# Reading a minibinder's interface with a Gallaecimonas outer membrane protein

We begin with a 67-residue minibinder whose two helices lie against an outer membrane protein from Gallaecimonas.

The starting design: QHQREMRRKYKRFLRRLLRKLEKINAENPSQFVKQAIIVVKLMLAGLDIADAAADIADALRRRHHHQ

The target: MKKTVAAAALLSAFALPASADALGIYAGVGQWKNDFSGDLLSEQVQVDDELGLDSADLTQWYVNFEHPIPLLPNLRLAYSDISESGKGQLNENVEFDNTTFIAGTEVKSDLQIEMTDVTFYYELWDIGGDLDLGITARHLDGHVELANDLTGSGRESVDEWVPMLYLNGRFDLPLTGLYVGAQGNGVTYSGNRLIDYSAFVGYDFDIIGPVDVGVQLGYRSMELKLDDIGDFDADLKLDGVFANLSLHF

The binder's second helix runs across the target's strands, with Phe32, Gln35, Ile38, Val39 and Leu42 covering a largely nonpolar patch around target Val29, Trp61 and Val63. On the first helix, Arg7 forms a salt bridge with target Asp21, while Tyr10, Phe13 and Leu14 meet the region around target Pro210, Val211 and Phe249.

Every structure and every effect on binding here comes from computation, not experiment. Each candidate is made from the best design so far, the parent, and compared with it. Swaps always refer to the binder.

## F13V and L42F

We first combine F13V with L42F, and the predicted effect is strongly negative. In the parent, Phe13 touches target Val211, and Leu42 nestles among target Trp61, Val63 and Leu77. The candidate has no reliable placement. Valine may fall short or phenylalanine may crowd its site, but we cannot separate the two.

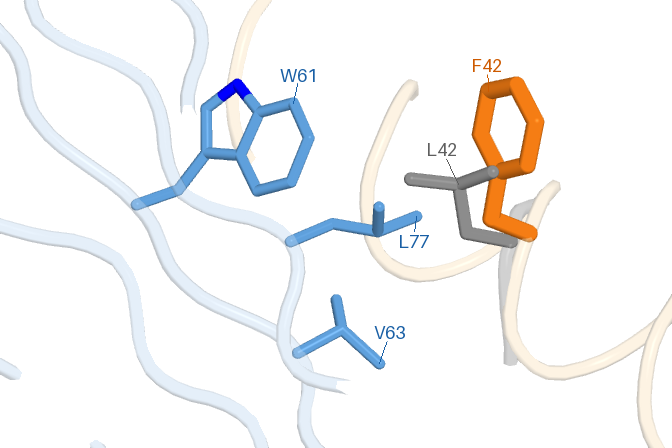
L42F laid onto the parent's pose, with the old side chain gray, the new one orange, and target Trp61, Val63 and Leu77 blue. The close-ups each come from a single predicted structure, whose polar contacts are dashed; a bond that most other predictions lack is treated as absent in the text.

## Q31D

Q31D alone leaves predicted binding about the same. The glutamine, on the second helix, only grazes target Thr59, Tyr79 and Asp81, whereas aspartate makes a hydrogen bond to Thr59. A new hydrogen bond need not be a net gain, and we keep the parent.

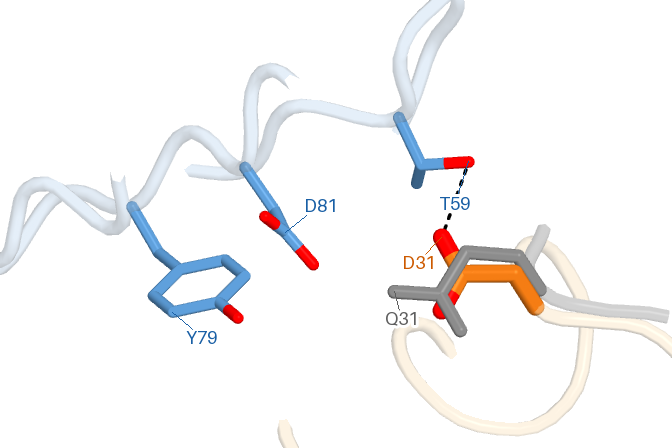
Q31D beside target Thr59, Tyr79 and Asp81.

## R7L and I56L

Together, R7L and I56L are expected to hurt badly. Leucine cannot reproduce Arg7's salt bridge to target Asp21, and I56L reshapes a side chain that rests on target Ala9. The lost charge is a plausible cause, though there is no trustworthy pose to check.

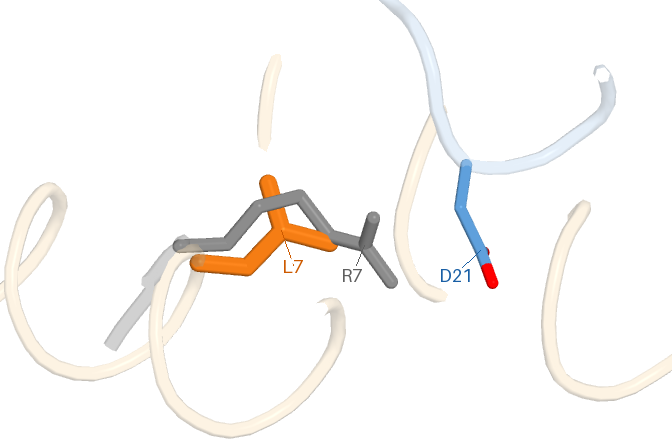
R7L laid onto the parent's pose, near target Asp21.

## F32Y, G46L and I56T

With F32Y, G46L and I56T, the design is far less likely to bind, by the model. The ring lying on target Val29 and Gly30 gains a hydroxyl, a glycine near target Leu23 and Phe65 gains bulk, and the residue on target Ala9 turns more polar. Any of these could explain why no clear arrangement emerges.

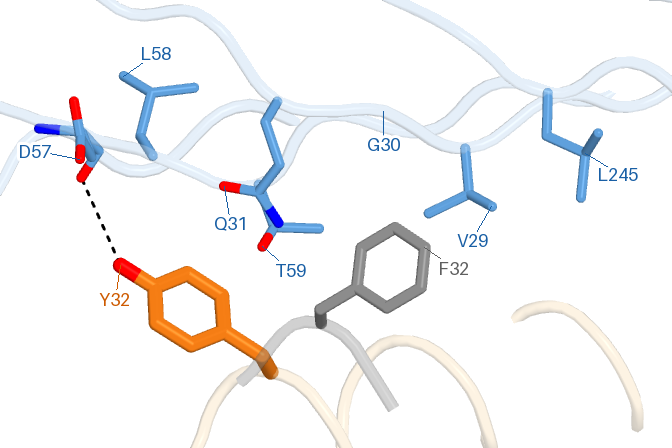
F32Y with target Val29, Gly30 and their neighbors.

## G46Y and A53M

Next come G46Y and A53M, with a large negative predicted effect. Gly46 and Ala53 only brush the target, the latter at target Ala8 and Ser12. Light contact may not mean room for big side chains, although the uncertain pose leaves that a guess.

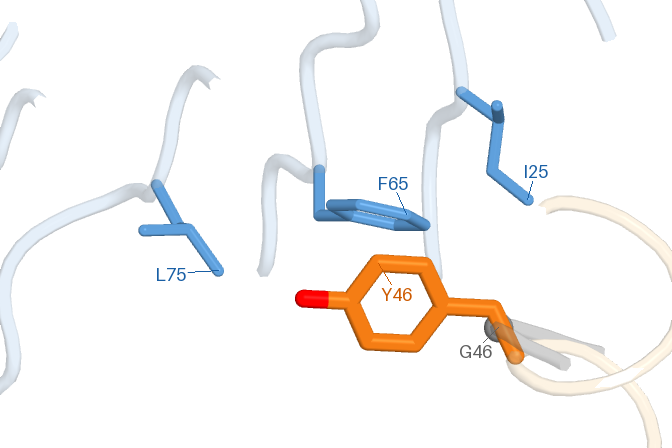
G46Y laid onto the parent's pose, by target Ile25, Phe65 and Leu75.

## V39F

The single swap V39F is expected to hurt severely. Val39 sits between target Val29, Trp61 and Val63, and with phenylalanine there the binder cannot be placed with confidence. Both residues are hydrophobic, so size or shape is the likely problem.

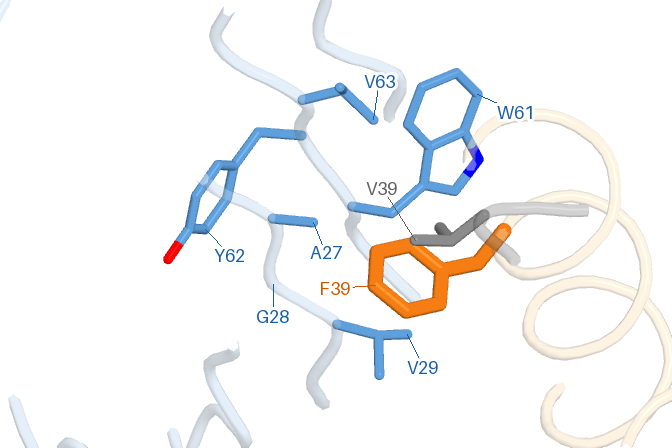
V39F among target residues including Val29, Trp61 and Val63.

## A36T, I38T and L42E

The predicted effect of A36T, I38T and L42E is sharply negative. Ala36 skims target Val29, while Ile38 and Leu42 both lean on target Trp61. We get no dependable new contacts, but adding two hydroxyls and a charge probably suits this oily surface poorly.

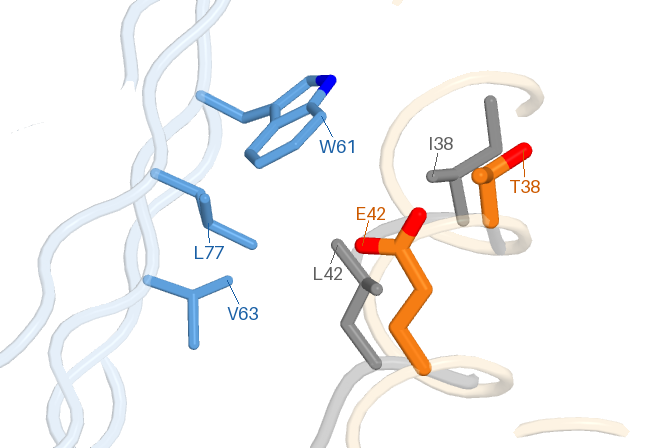
L42E and I38T laid onto the parent's pose, facing target Trp61, Val63 and Leu77.

## Q3I and F32Y

Pairing Q3I with F32Y makes binding much less likely, by the model. Isoleucine replaces a polar neighbor of target Asp21, and tyrosine again alters the ring over target Val29. The pose is unresolved. Both candidates carrying F32Y fare badly, yet neither isolates it.

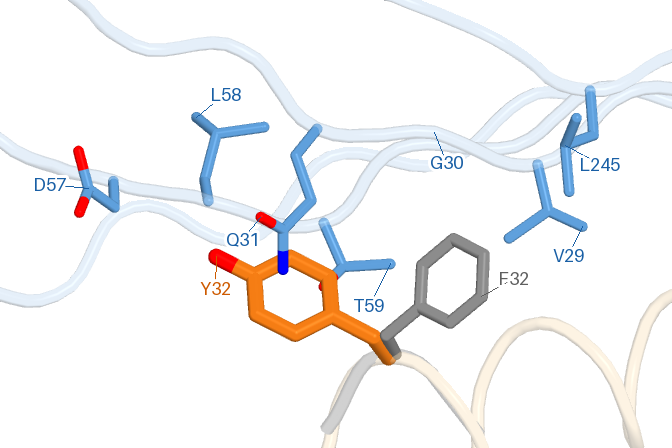
F32Y laid onto the parent's pose, around target Val29, Gly30 and Gln31.

## F13Y, I38M and A57L

F13Y, I38M and A57L are expected to hurt a great deal. They change the residues against target Val211 and Trp61 and enlarge an alanine that just reaches target Ser12. Without a credible pose, the contacts do not tell us which matters.

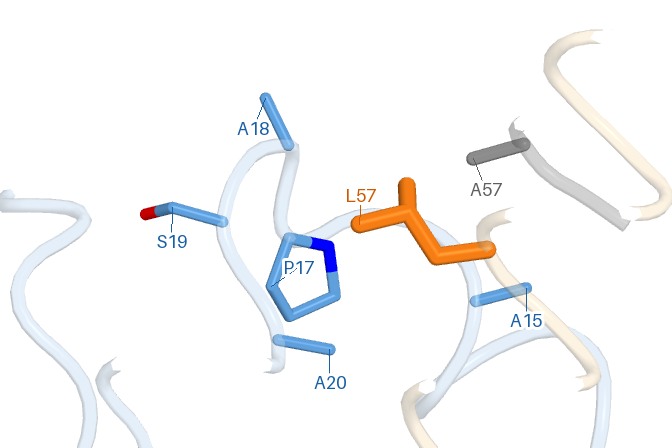
A57L near target Ala15, Pro17 and Ala20.

## L17F and L42E

For L17F with L42E, the predicted effect is again heavily negative, and the placement is unclear. Leu17 hardly meets target Leu247, whereas Leu42 is well packed. Burying glutamate among nonpolar residues generally costs energy, which makes L42E the natural suspect, though it is never tried alone.

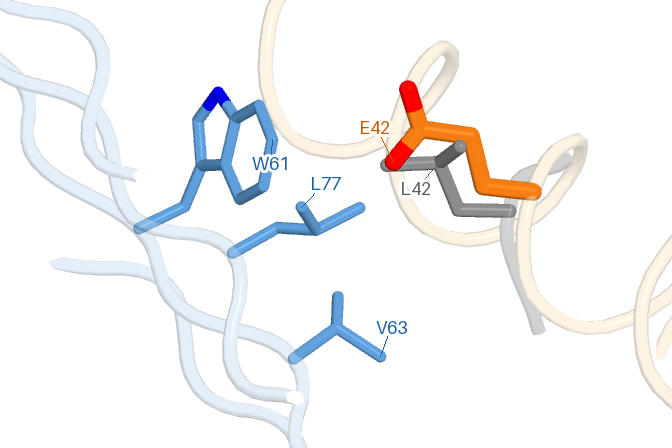
L42E laid onto the parent's pose, among target Trp61, Val63 and Leu77.

## Q31N and A54D

Q31N and A54D leave the design less likely to bind, by the model. The first shortens a side chain near target Thr59, and the second puts an acid close to target Asp21. Charge repulsion is possible, but the pose is too doubtful to confirm it.

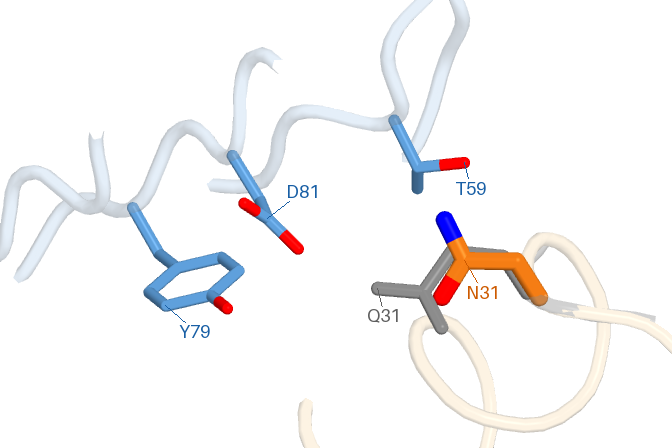
Q31N laid onto the parent's pose, beside target Thr59, Tyr79 and Asp81.

## Y10L

Y10L is expected to help. Tyrosine lies against target Pro210 and Phe249; leucine keeps Phe249 and trades Pro210 for Val211. The binder also shifts. Its Met6 and Arg7 now reach Phe249, its Leu14 and Met43 leave that ring, and its Phe13 leaves Val211. The gain may reflect this reseating as much as the leucine itself. This candidate becomes the parent.

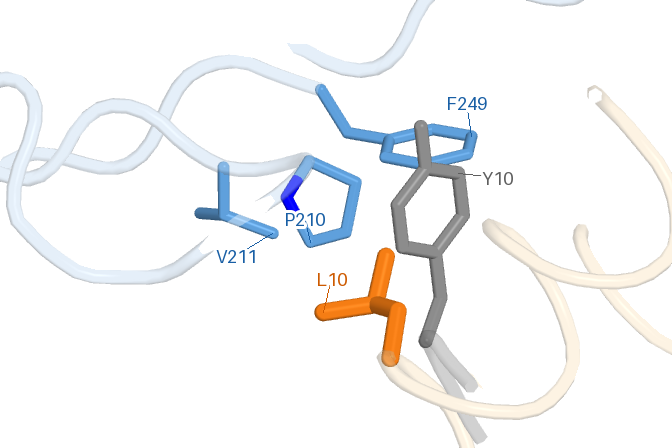
Y10L with target Pro210, Val211 and Phe249.

## R12E, N25Q and Q31D

Now we add R12E, N25Q and Q31D, and the predicted effect is positive. Positions 12 and 25 make no lasting target contact before or after. Position 31 switches its hydrogen bond from target Asp81 to Thr59. Elsewhere, Arg7 gains a hydrogen bond to the backbone of target Asp21, while Leu10 loses target Val211 and Met43 loses target Leu247.

Recall that Q31D alone is neutral in the starting design, so we cannot hand it the credit. All three swaps carry forward.

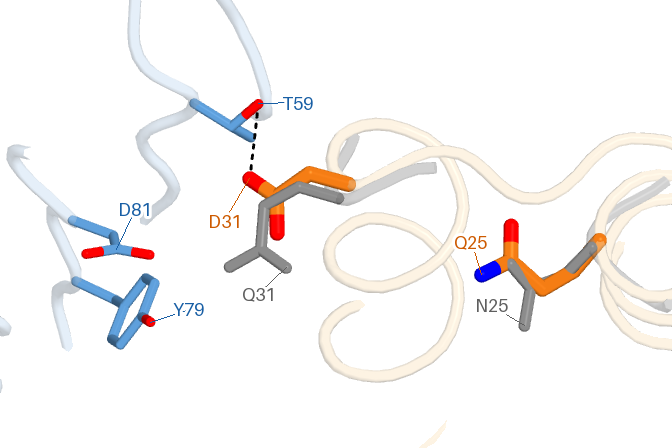
Q31D and N25Q, with target Thr59, Tyr79 and Asp81.

## L10R and L47I

With L10R and L47I, the design is more likely to bind, by the model. Leu10 touches only target Phe249, but arginine lies along Pro210, Val211 and Phe249 and hydrogen-bonds to the Pro210 backbone. Its long carbon stem and polar tip seem well matched to this nonpolar loop with an available carbonyl.

Position 47 moves from target Ile25 to Phe249. Binder Phe13 settles on the loop and Met43 regains target Leu247, while Met6 and Arg7 leave Phe249 and Arg7 loses its bond to the Asp21 backbone. We keep both swaps.

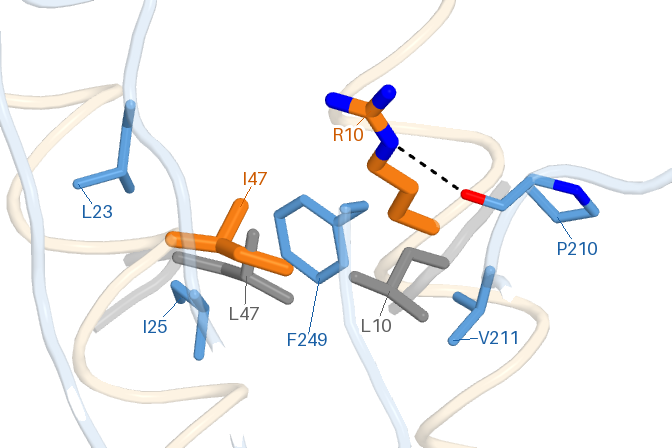
L10R and L47I with target Ile25, Pro210, Val211 and Phe249.

## I47L

Reversing one of those swaps with I47L has essentially no predicted effect. Either isomer rests on target Phe249, which suggests that Arg10 supplies the preceding gain. The parent retains Ile47.

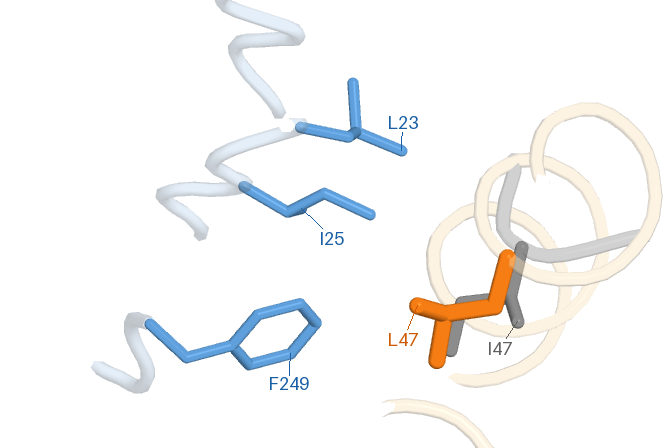
I47L near target Leu23, Ile25 and Phe249.

## R10S and R61I

R10S together with R61I is expected to hurt greatly. Serine keeps target Phe249 but loses the hydrogen bond and the packing at the Pro210 loop. Ile61 gives up Arg61's contact with target Pro17. Binder Leu14 returns to Phe249, evidently without making up the difference. This fits a role for Arg10, although either swap could contribute.

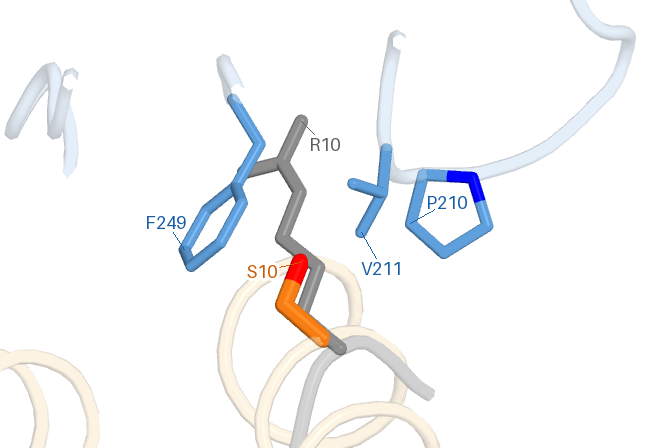
R10S beside target Pro210, Val211 and Phe249.

## Q3E, R8Q and I47L

The candidate with Q3E, R8Q and I47L is about as likely to bind as the parent, by the model. Position 3 still touches target Asp21, now with a like charge, position 8 has no steady contact either way, and position 47 stays on target Phe249. The paired acids appear tolerated here, and the parent stands.

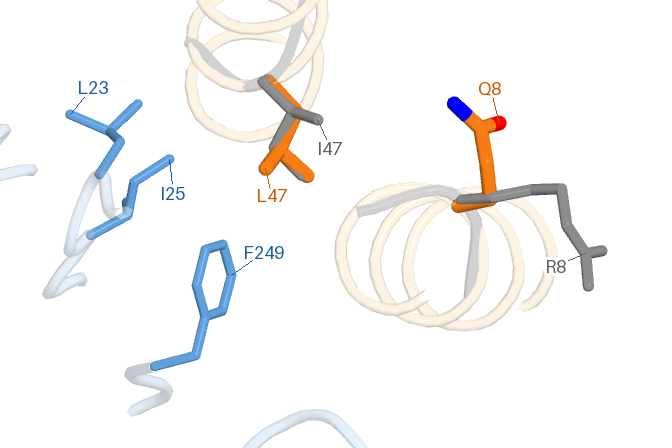
I47L and R8Q, with target Leu23, Ile25 and Phe249.

## G46I

The predicted effect of G46I is negative. Glycine scarcely reaches the target, while isoleucine presses against target Ile25 and Phe65. However, binder Leu42 loses target Leu77. Bulk here may disturb neighboring packing, a reading that also fits the candidates containing G46L and G46Y. We keep glycine.

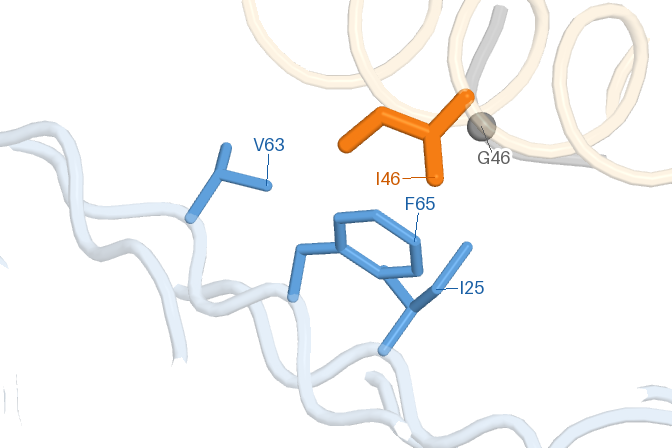
G46I with target Ile25, Val63 and Phe65.

## Y10R, R12E, N25Q, Q31D and L47I together

The best design overall is the one reached with L10R and L47I. It differs from the start at five positions and is far more likely to bind, by the model, with a confidently predicted interface.

Its sequence: QHQREMRRKRKEFLRRLLRKLEKIQAENPSDFVKQAIIVVKLMLAGIDIADAAADIADALRRRHHHQ

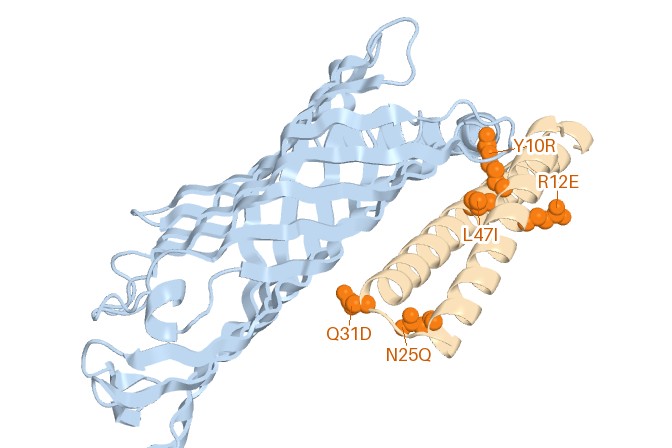
The whole final complex, with the target pale blue, the binder pale orange, and side chains that differ from the start as orange spheres.

So what does this target want? The predictions favor a closely fitted, mostly nonpolar helix face across its strands. Binder Phe32 covers target Val29, while Ile38, Val39 and Leu42 gather around target Trp61, and Met43 reaches target Ile25, Ala27, Leu247 and Phe249. Alongside them, binder Gln35 hydrogen-bonds to Trp61, and Asp31 to target Thr59.

At the target's Pro210 loop, they favor arginine at binder position 10, able both to pack and to bond to the backbone, with Phe13 beside it. Position 47 accepts leucine or isoleucine. They disfavor a large ring at position 39 and bulk at position 46. Less certainly, since these swaps come with others, they also warn against putting a charge at position 42 or removing the one at position 7.